The target is bacterial mercuric reductase.

Target sequence: MAGGNRSTEDRLMPSCLFTDPQVAHIGLSEREAAQQGMVVQTVRLPMKAVLRTRTLGETHGFMKALIDADDKIVGFTMVGPAAGEVMFAVQLAMQAQLPFTVFRDAIIAHPTMAEGLGTLFSSAKQSSKSNQQFAHT

Starting minibinder sequence: QVLRLYEVPNEKDPRKIDYVSVLYNDGEDPPFPPGSPIRLKVAKNYRQAKRLNLILARMLGVDAEEPN

Backbone model:
């Protein structure tokens, strides 16, 4: 196969169930990260904090993400409306090896379910390595 | 956190059973209020509901429990 590491791509499998509310998951759970000895930061946001859920009347649920020491997203879980659609944005960022800061710093349309990603990742701490990378002298 | 499967009467026909997975934190303050667990309507038959409860628990990274 030309180009890629196919086994790495095969490990990043999105899952979505259309329960009510929907459940979406990609990457590692906290349990799986701990089993690998991986140090992760976990960030969480209740669905009721996302304005679009309140206009829909579907406020039960949460989103959760795991961030590694290099500011990369290694897991995402959402319970709520449009969970699979919101997860797709996170999936692309994970596949592209983008830091969580792309969501923190994005201008996201309001009101949308996806705008919760901005709020979620705004609660995360950025690693000292990334700050030093941008603080060249 | 625990995902527990419950049998509940169907709202339109109480002679029928729906299966609901309920996510809650037993004994700790969750990101959700105690006693207000997230409810996930999963299936209308036990065999399918049990399978979905196990899949959901794996996706959520929590333990799964049998219905009442």
């Amino acid at each position: 196969m030309a180009g890629g590491n196919r086994s790495t791509e095969d490990r990043l499998m999105p899952s979505c169930l259309f329960t009510d509310p929907q459940v979406a998951h990609i990457g590692l759970s906290e349990r799986e990260a701990a089993q690998q000895g991986m140090v992760v930061q976990t960030v969480r946001l209740p669905m009721k904090a996302v304005l679009r859920t309140r206009t829909l009347g579907e406020t039960h649920g949460f989103m959760k993400a795991l961030i590694d020491a290099d500011d990369k997203i290694v897991g995402f879980t959402m319970v709520g409306p449009a969970a699979g659609e919101v997860m797709f944005a996170v999936q692309l960022a994970m596949q592209a090896q983008l830091p969580f800061t792309v969501f923190r710093d994005a201008i996201i349309a309001h009101p949308t379910m996806a705008e919760g990603l901005g709020t979620l990742f705004s609660s995360a701490k950025q690693s000292s390595k990334s700050n030093q990378q941008f603080a060249h002298t | 956190q625990v995902l527990r499967l419950y049998e509940v009467p169907n709202e339109k026909d109480p002679r029928k059973i729906d299966y609901v997975s309920v996510l809650y934190n037993d004994g700790e303050d969750p990101p959700f209020p105690p006693g207000s667990p997230i409810r996930l309507k999963v299936a209308k038959n036990y065999r399918q509901a049990k399978r979905l409860n196990l899949i959901l628990a794996r996706m959520l990274g929590v333990d799964a429990e049998e219905p009442n």

All structures and effects on binding are computed from models of the interface, not measured.

## Candidate 1: L60F

Following L60F, predicted binding is enhanced. Leucine at this helical position reaches only target V23, whereas phenylalanine also meets target F62, T77 and V79, probably filling this largely nonpolar patch more completely. Binder G61 gains a backbone hydrogen bond to target R31, while binder L56 loses contact with target T19. This candidate becomes the current lead.

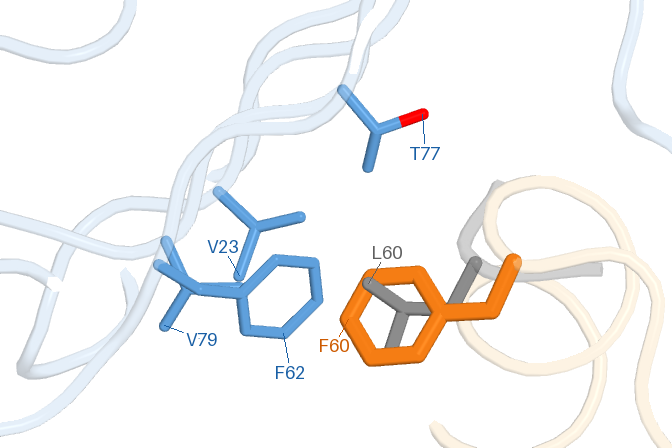
L60F, with the old side chain in gray, the new one in orange, and target V23, F62, T77 and V79 in blue. The close-ups each come from a single predicted structure, whose polar contacts are dashed; the text follows the consensus of the predictions, so the two can differ.

## Candidate 2: K41S

When K41S is made in the current lead, predicted binding goes down. Both side chains at this loop position only graze target D20, so the contacts do not explain the loss, although removing a positive charge near aspartate may contribute. Lysine stays.

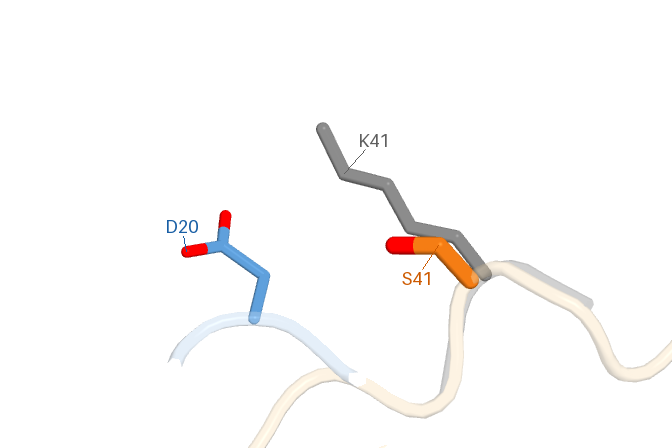
K41S beside target D20.

## Candidate 3: S36Q

For S36Q, the computed call is essentially unchanged binding. Serine in the binder's third strand rests against target H60, whereas glutamine has no stable partner. A new contact between binder F32 and target P46 may compensate. The edit is not kept.

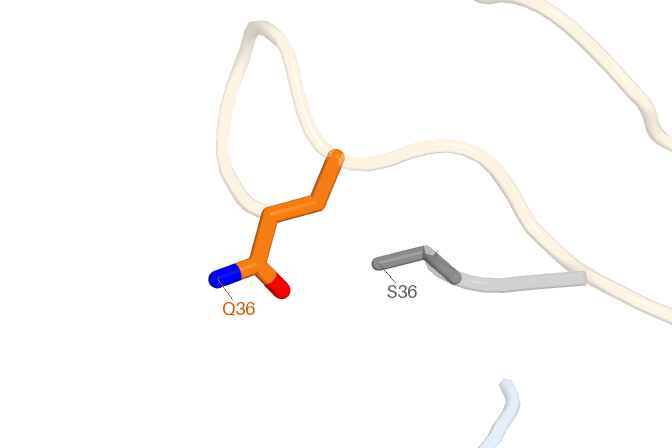
S36Q, with the old binder laid onto the new pose and no target residue close enough to draw.

## Candidate 4: V62I

In this binder, V62I reduces predicted binding. Valine and isoleucine in this loop both just brush target R31, leaving the result unexplained by contacts. Valine is retained.

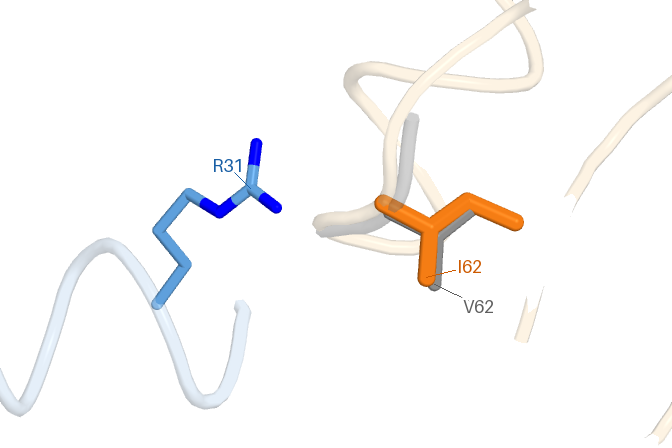
V62I beside target R31.

## Candidate 5: P31D, S36I

The P31D/S36I variant is predicted to bind better and becomes the current lead. Isoleucine trades serine's contact with target H60 for packing against target G61 and F62, a plausible fit for a nonpolar side chain. Aspartate lightly touches target P46 and K48, where proline had no lasting contact, and neighboring binder F32 gains target R44, L45 and P46. Neither edit can be credited alone.

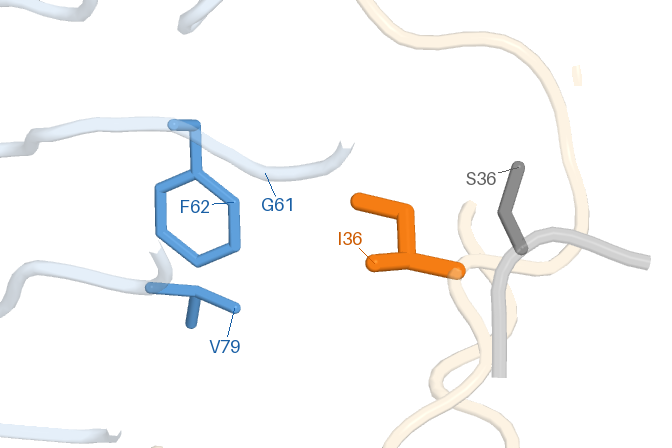
S36I with target G61, F62 and V79, the old binder laid onto the new pose.

## Candidate 6: D31Q, F32I, I38S

Following D31Q, F32I and I38S, predicted binding is greatly reduced, and the edits are discarded. In the current lead, loop residue F32 lies against target R44, L45, P46 and F62, strand residue I38 covers target T19, V23 and V79, and D31 is peripheral. The variant cannot be placed reliably, so lost hydrophobic packing is only a plausible cause.

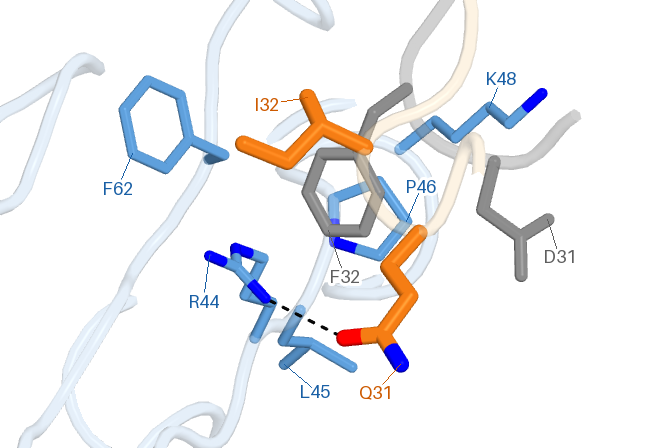
F32I and D31Q with target R44, L45, P46, K48 and F62.

## Candidate 7: M59Q, F60E

With M59Q and F60E, predicted binding falls sharply. Binder M59 ordinarily spans target S15, L17, V23, A24 and H25, while binder F60 fills the adjoining patch. Burying an amide and a charge there is probably costly, although the variant's binding geometry is uncertain. Neither helix edit is kept.

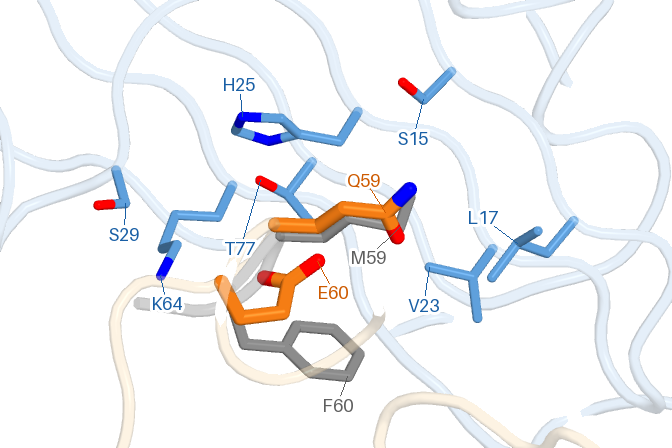
M59Q and F60E laid onto the earlier pose, with target residues including L17, V23, H25 and T77.

## Candidate 8: L56E, D63S

For L56E with D63S, the computed call is much weaker binding. The edits put a charge where the binder's helix meets target L17 and V23, and remove the acid that forms a salt bridge with target R31. Either could matter, and no dependable model of the complex emerges. Both are dropped.

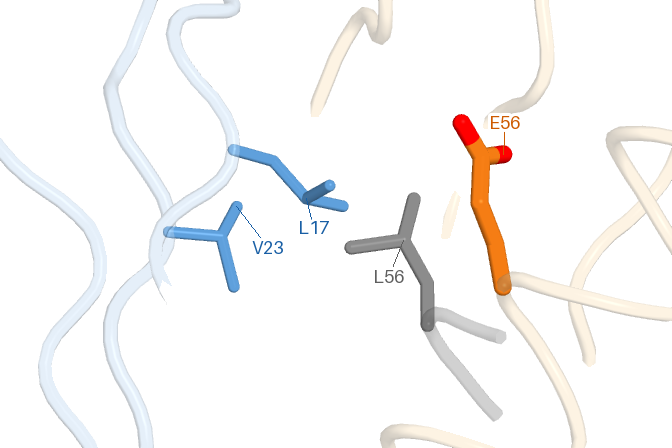
L56E with target L17 and V23.

## Candidate 9: F32L, I38V, R39A

Together, F32L, I38V and R39A strongly reduce predicted binding and are rejected. Leucine keeps only a glancing contact with target R44 from phenylalanine's broad footprint. Valine meets target F62 instead of T19, V23 and V79. Position 39 loses its backbone hydrogen bond with target D20; since alanine could still form it, the strand may have shifted.

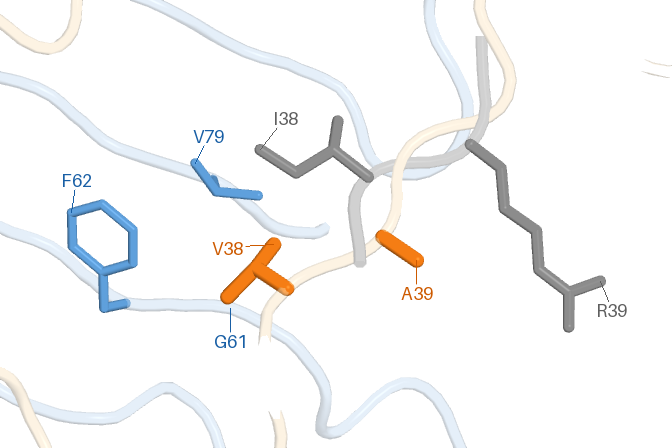
I38V and R39A with target G61, F62 and V79, the old binder laid onto the new pose.

## Candidate 10: L3V, G35Y, Y46F

The L3V/G35Y/Y46F variant is predicted to bind better and becomes the current lead. These positions lie in the first strand, third strand and helix, respectively, and none steadily touches the target before or after. Binder L52 gains packing against target L17, suggesting an indirect effect that cannot be assigned to one edit.

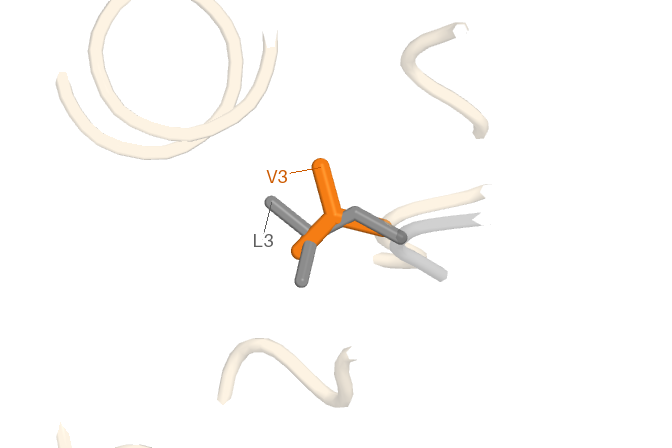
L3V, with no target residue close enough to draw.

## Candidate 11: D31P, I36S, F60L

Following D31P, I36S and F60L, which restore starting residues, predicted binding is greatly reduced. Serine gives up target G61 and F62, and leucine only skims the patch that phenylalanine occupied. Position 31 has no stable contact either way. Binder F32 also loses target R44 and P46, and binder L52 loses target L17. This widespread loosening probably explains the decline, and the current lead stands.

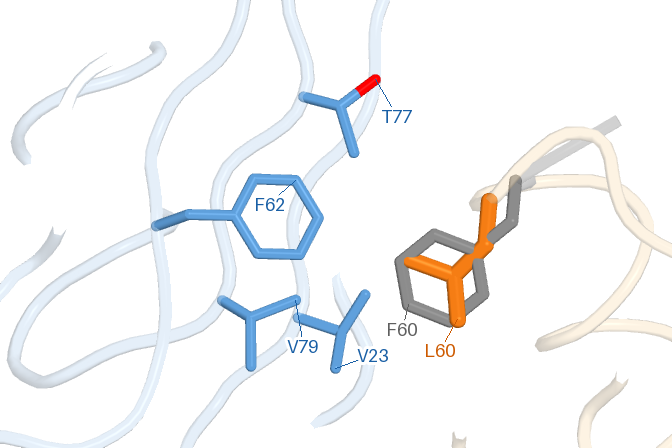
F60L with target V23, F62, T77 and V79.

## Candidate 12: N25G, N45T, L52I

When N25G, N45T and L52I are made, predicted binding stays about level. Neither loop position, 25 or 45, engages the target. In the helix, isoleucine exchanges leucine's packing against target L17 for light contact with L17 and T19, apparently at little cost. None is carried forward.

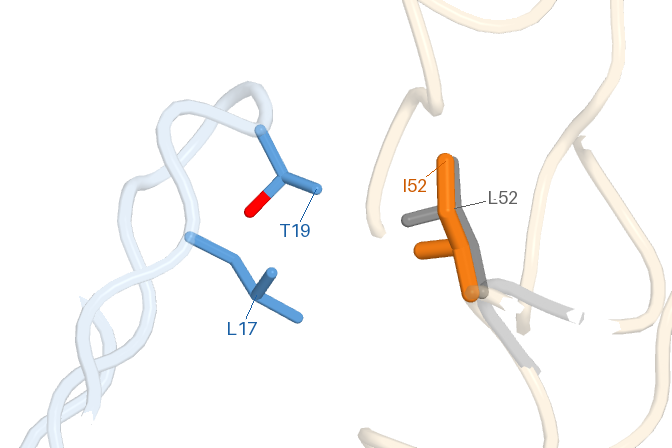
L52I with target L17 and T19.

## Candidate 13: F32M, L56A

For F32M with L56A, the computed call is roughly unchanged binding. Methionine holds target R44 and F62 but not L45 or P46, and alanine loses target V23 and scarcely reaches L17. Binder L52 also loses target L17, while binder I38 gains target V79. The contacts do not fully explain this tolerance. The current lead is retained.

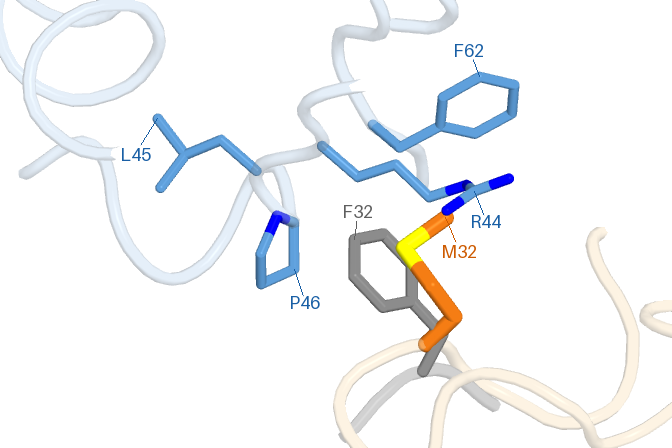
F32M with target R44, L45, P46 and F62.

## Candidate 14: L56D, M59W

In this binder, L56D and M59W severely reduce predicted binding. Both original helix residues cover target L17 and V23. Aspartate probably suits that nonpolar surface poorly, and tryptophan may crowd it, but the variant has no trustworthy placement to inspect. Both edits are discarded.

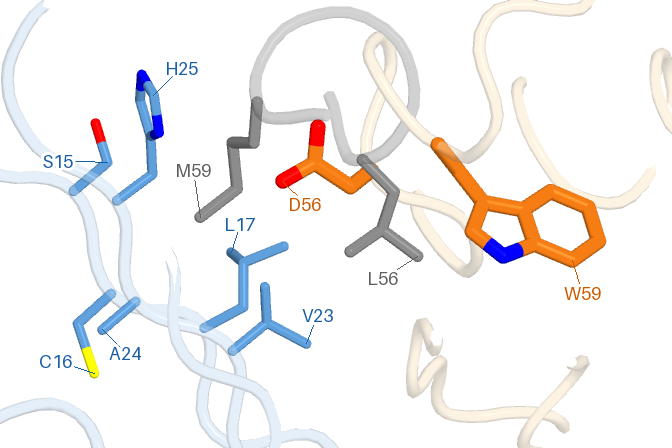
M59W and L56D laid onto the earlier pose, with target residues including S15, L17, V23 and H25.

## Candidate 15: E65V

The E65V variant shows no clear predicted gain or loss. Neither residue at this fourth-strand position makes lasting contact with the target, which fits the result. Glutamate stays.

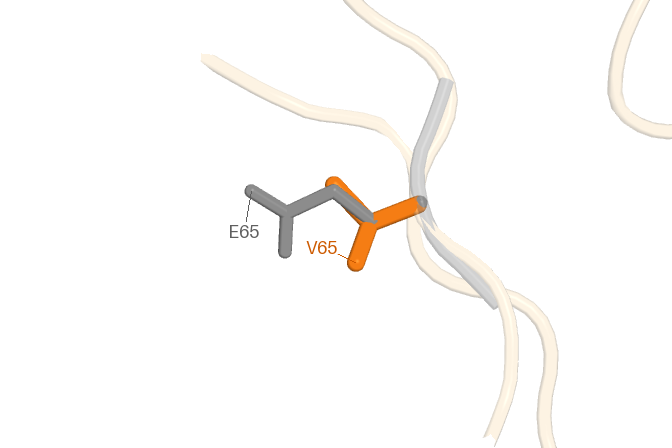
E65V, with no target residue near enough to show.

## Candidate 16: D29N, I38M, M59G

Following D29N, I38M and M59G, predicted binding is much weaker, and the set is dropped. Glycine preserves the backbone hydrogen bond to target H25 but loses all of methionine's packing, a plausible contributor. However, position 38 also trades target T19 for P21 and V79, and loop position 29 loses a faint contact with target R44, so the cause is not isolated.

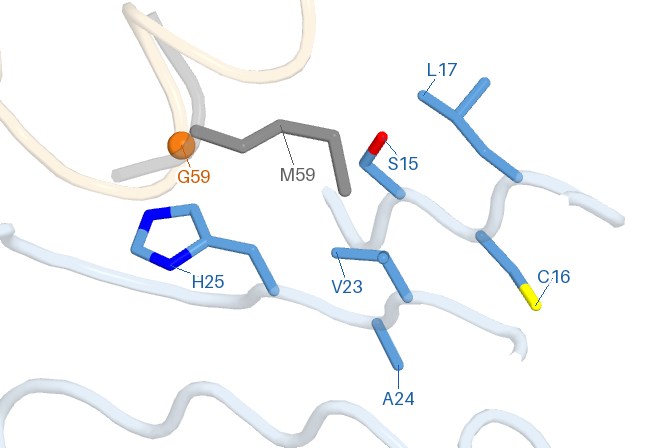
M59G with target S15, C16, L17, V23, A24 and H25.

## Candidate 17: L56W

With L56W, predicted binding drops steeply. Leucine fits against target L17 and V23, and the much larger indole probably cannot be accommodated there, although the variant's position on the target is unresolved. Leucine is retained.

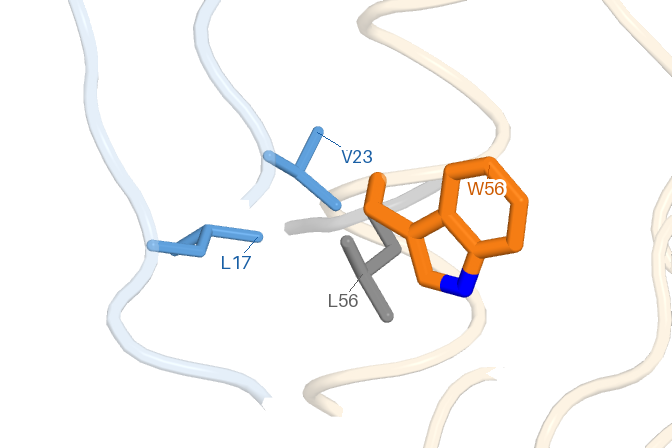
L56W with target L17 and V23.

## Candidate 18: N45T

For N45T alone, the computed call is about the same binding. Neither side chain in this loop has a steady target partner, consistent with candidate 12. The edit is not adopted.

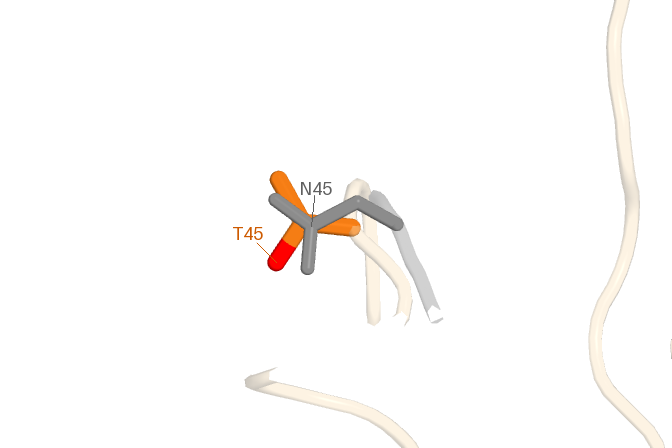
N45T, with no target residue close enough to draw.

## Candidate 19: K41H

In this binder, K41H does not appreciably alter predicted binding. Lysine now packs against target D20 and forms a salt bridge with it, whereas histidine only grazes it. New packing between binder L40 and target T19 may offset the loss. Lysine stays.

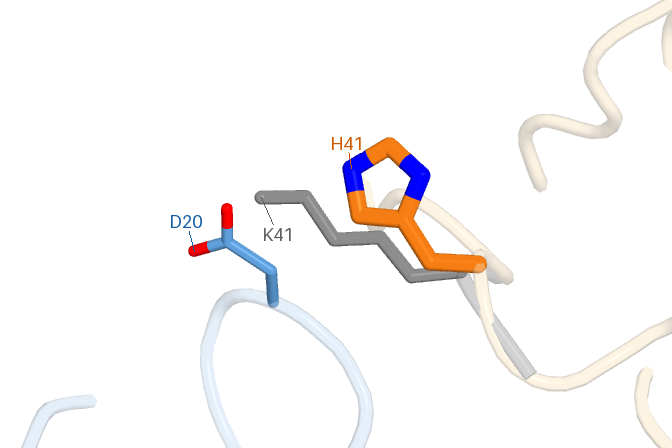
K41H beside target D20.

## Final design

Candidate 10 is the best overall. It carries L3V, P31D, G35Y, S36I, Y46F and L60F, has a confidently modelled interface, and is predicted to bind far better than the starting design.

Final sequence: QVVRLYEVPNEKDPRKIDYVSVLYNDGEDPDFPPYIPIRLKVAKNFRQAKRLNLILARMFGVDAEEPN

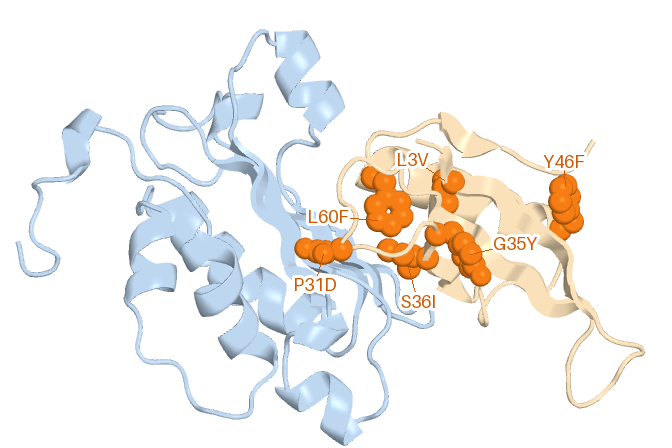
The final complex, with the target pale blue, the binder pale orange and side chains that differ from the start as orange spheres.

## What the predictions favor

The predictions favor a nonpolar helix face, made of binder L52, I55, L56, M59 and F60, over the target strands bearing L17 and V23. Phenylalanine outperforms leucine at position 60, probably by extending to target F62, T77 and V79. Methionine appears well suited to position 59, although its replacements all accompany other edits. Position 56 accepts leucine or, alongside F32M, alanine.

Binder F32, I36 and I38 supply further hydrophobic packing, the first two around target F62 and the last against target T19 and V23. Methionine is tolerated at position 32 in the one combination tried. Polar contacts complete the interface: binder R39 and K41 pair with target D20, and binder D63 and the G61 backbone engage target R31. The charge at position 41 seems dispensable, since histidine is tolerated, though serine weakens predicted binding in an earlier lead.

The predictions argue against tryptophan at binder position 56. On the less direct evidence of combined edits, they also disfavor acidic or polar residues at positions 56, 59 and 60, removing the side chain at 59, and shrinking 32 and 38 together.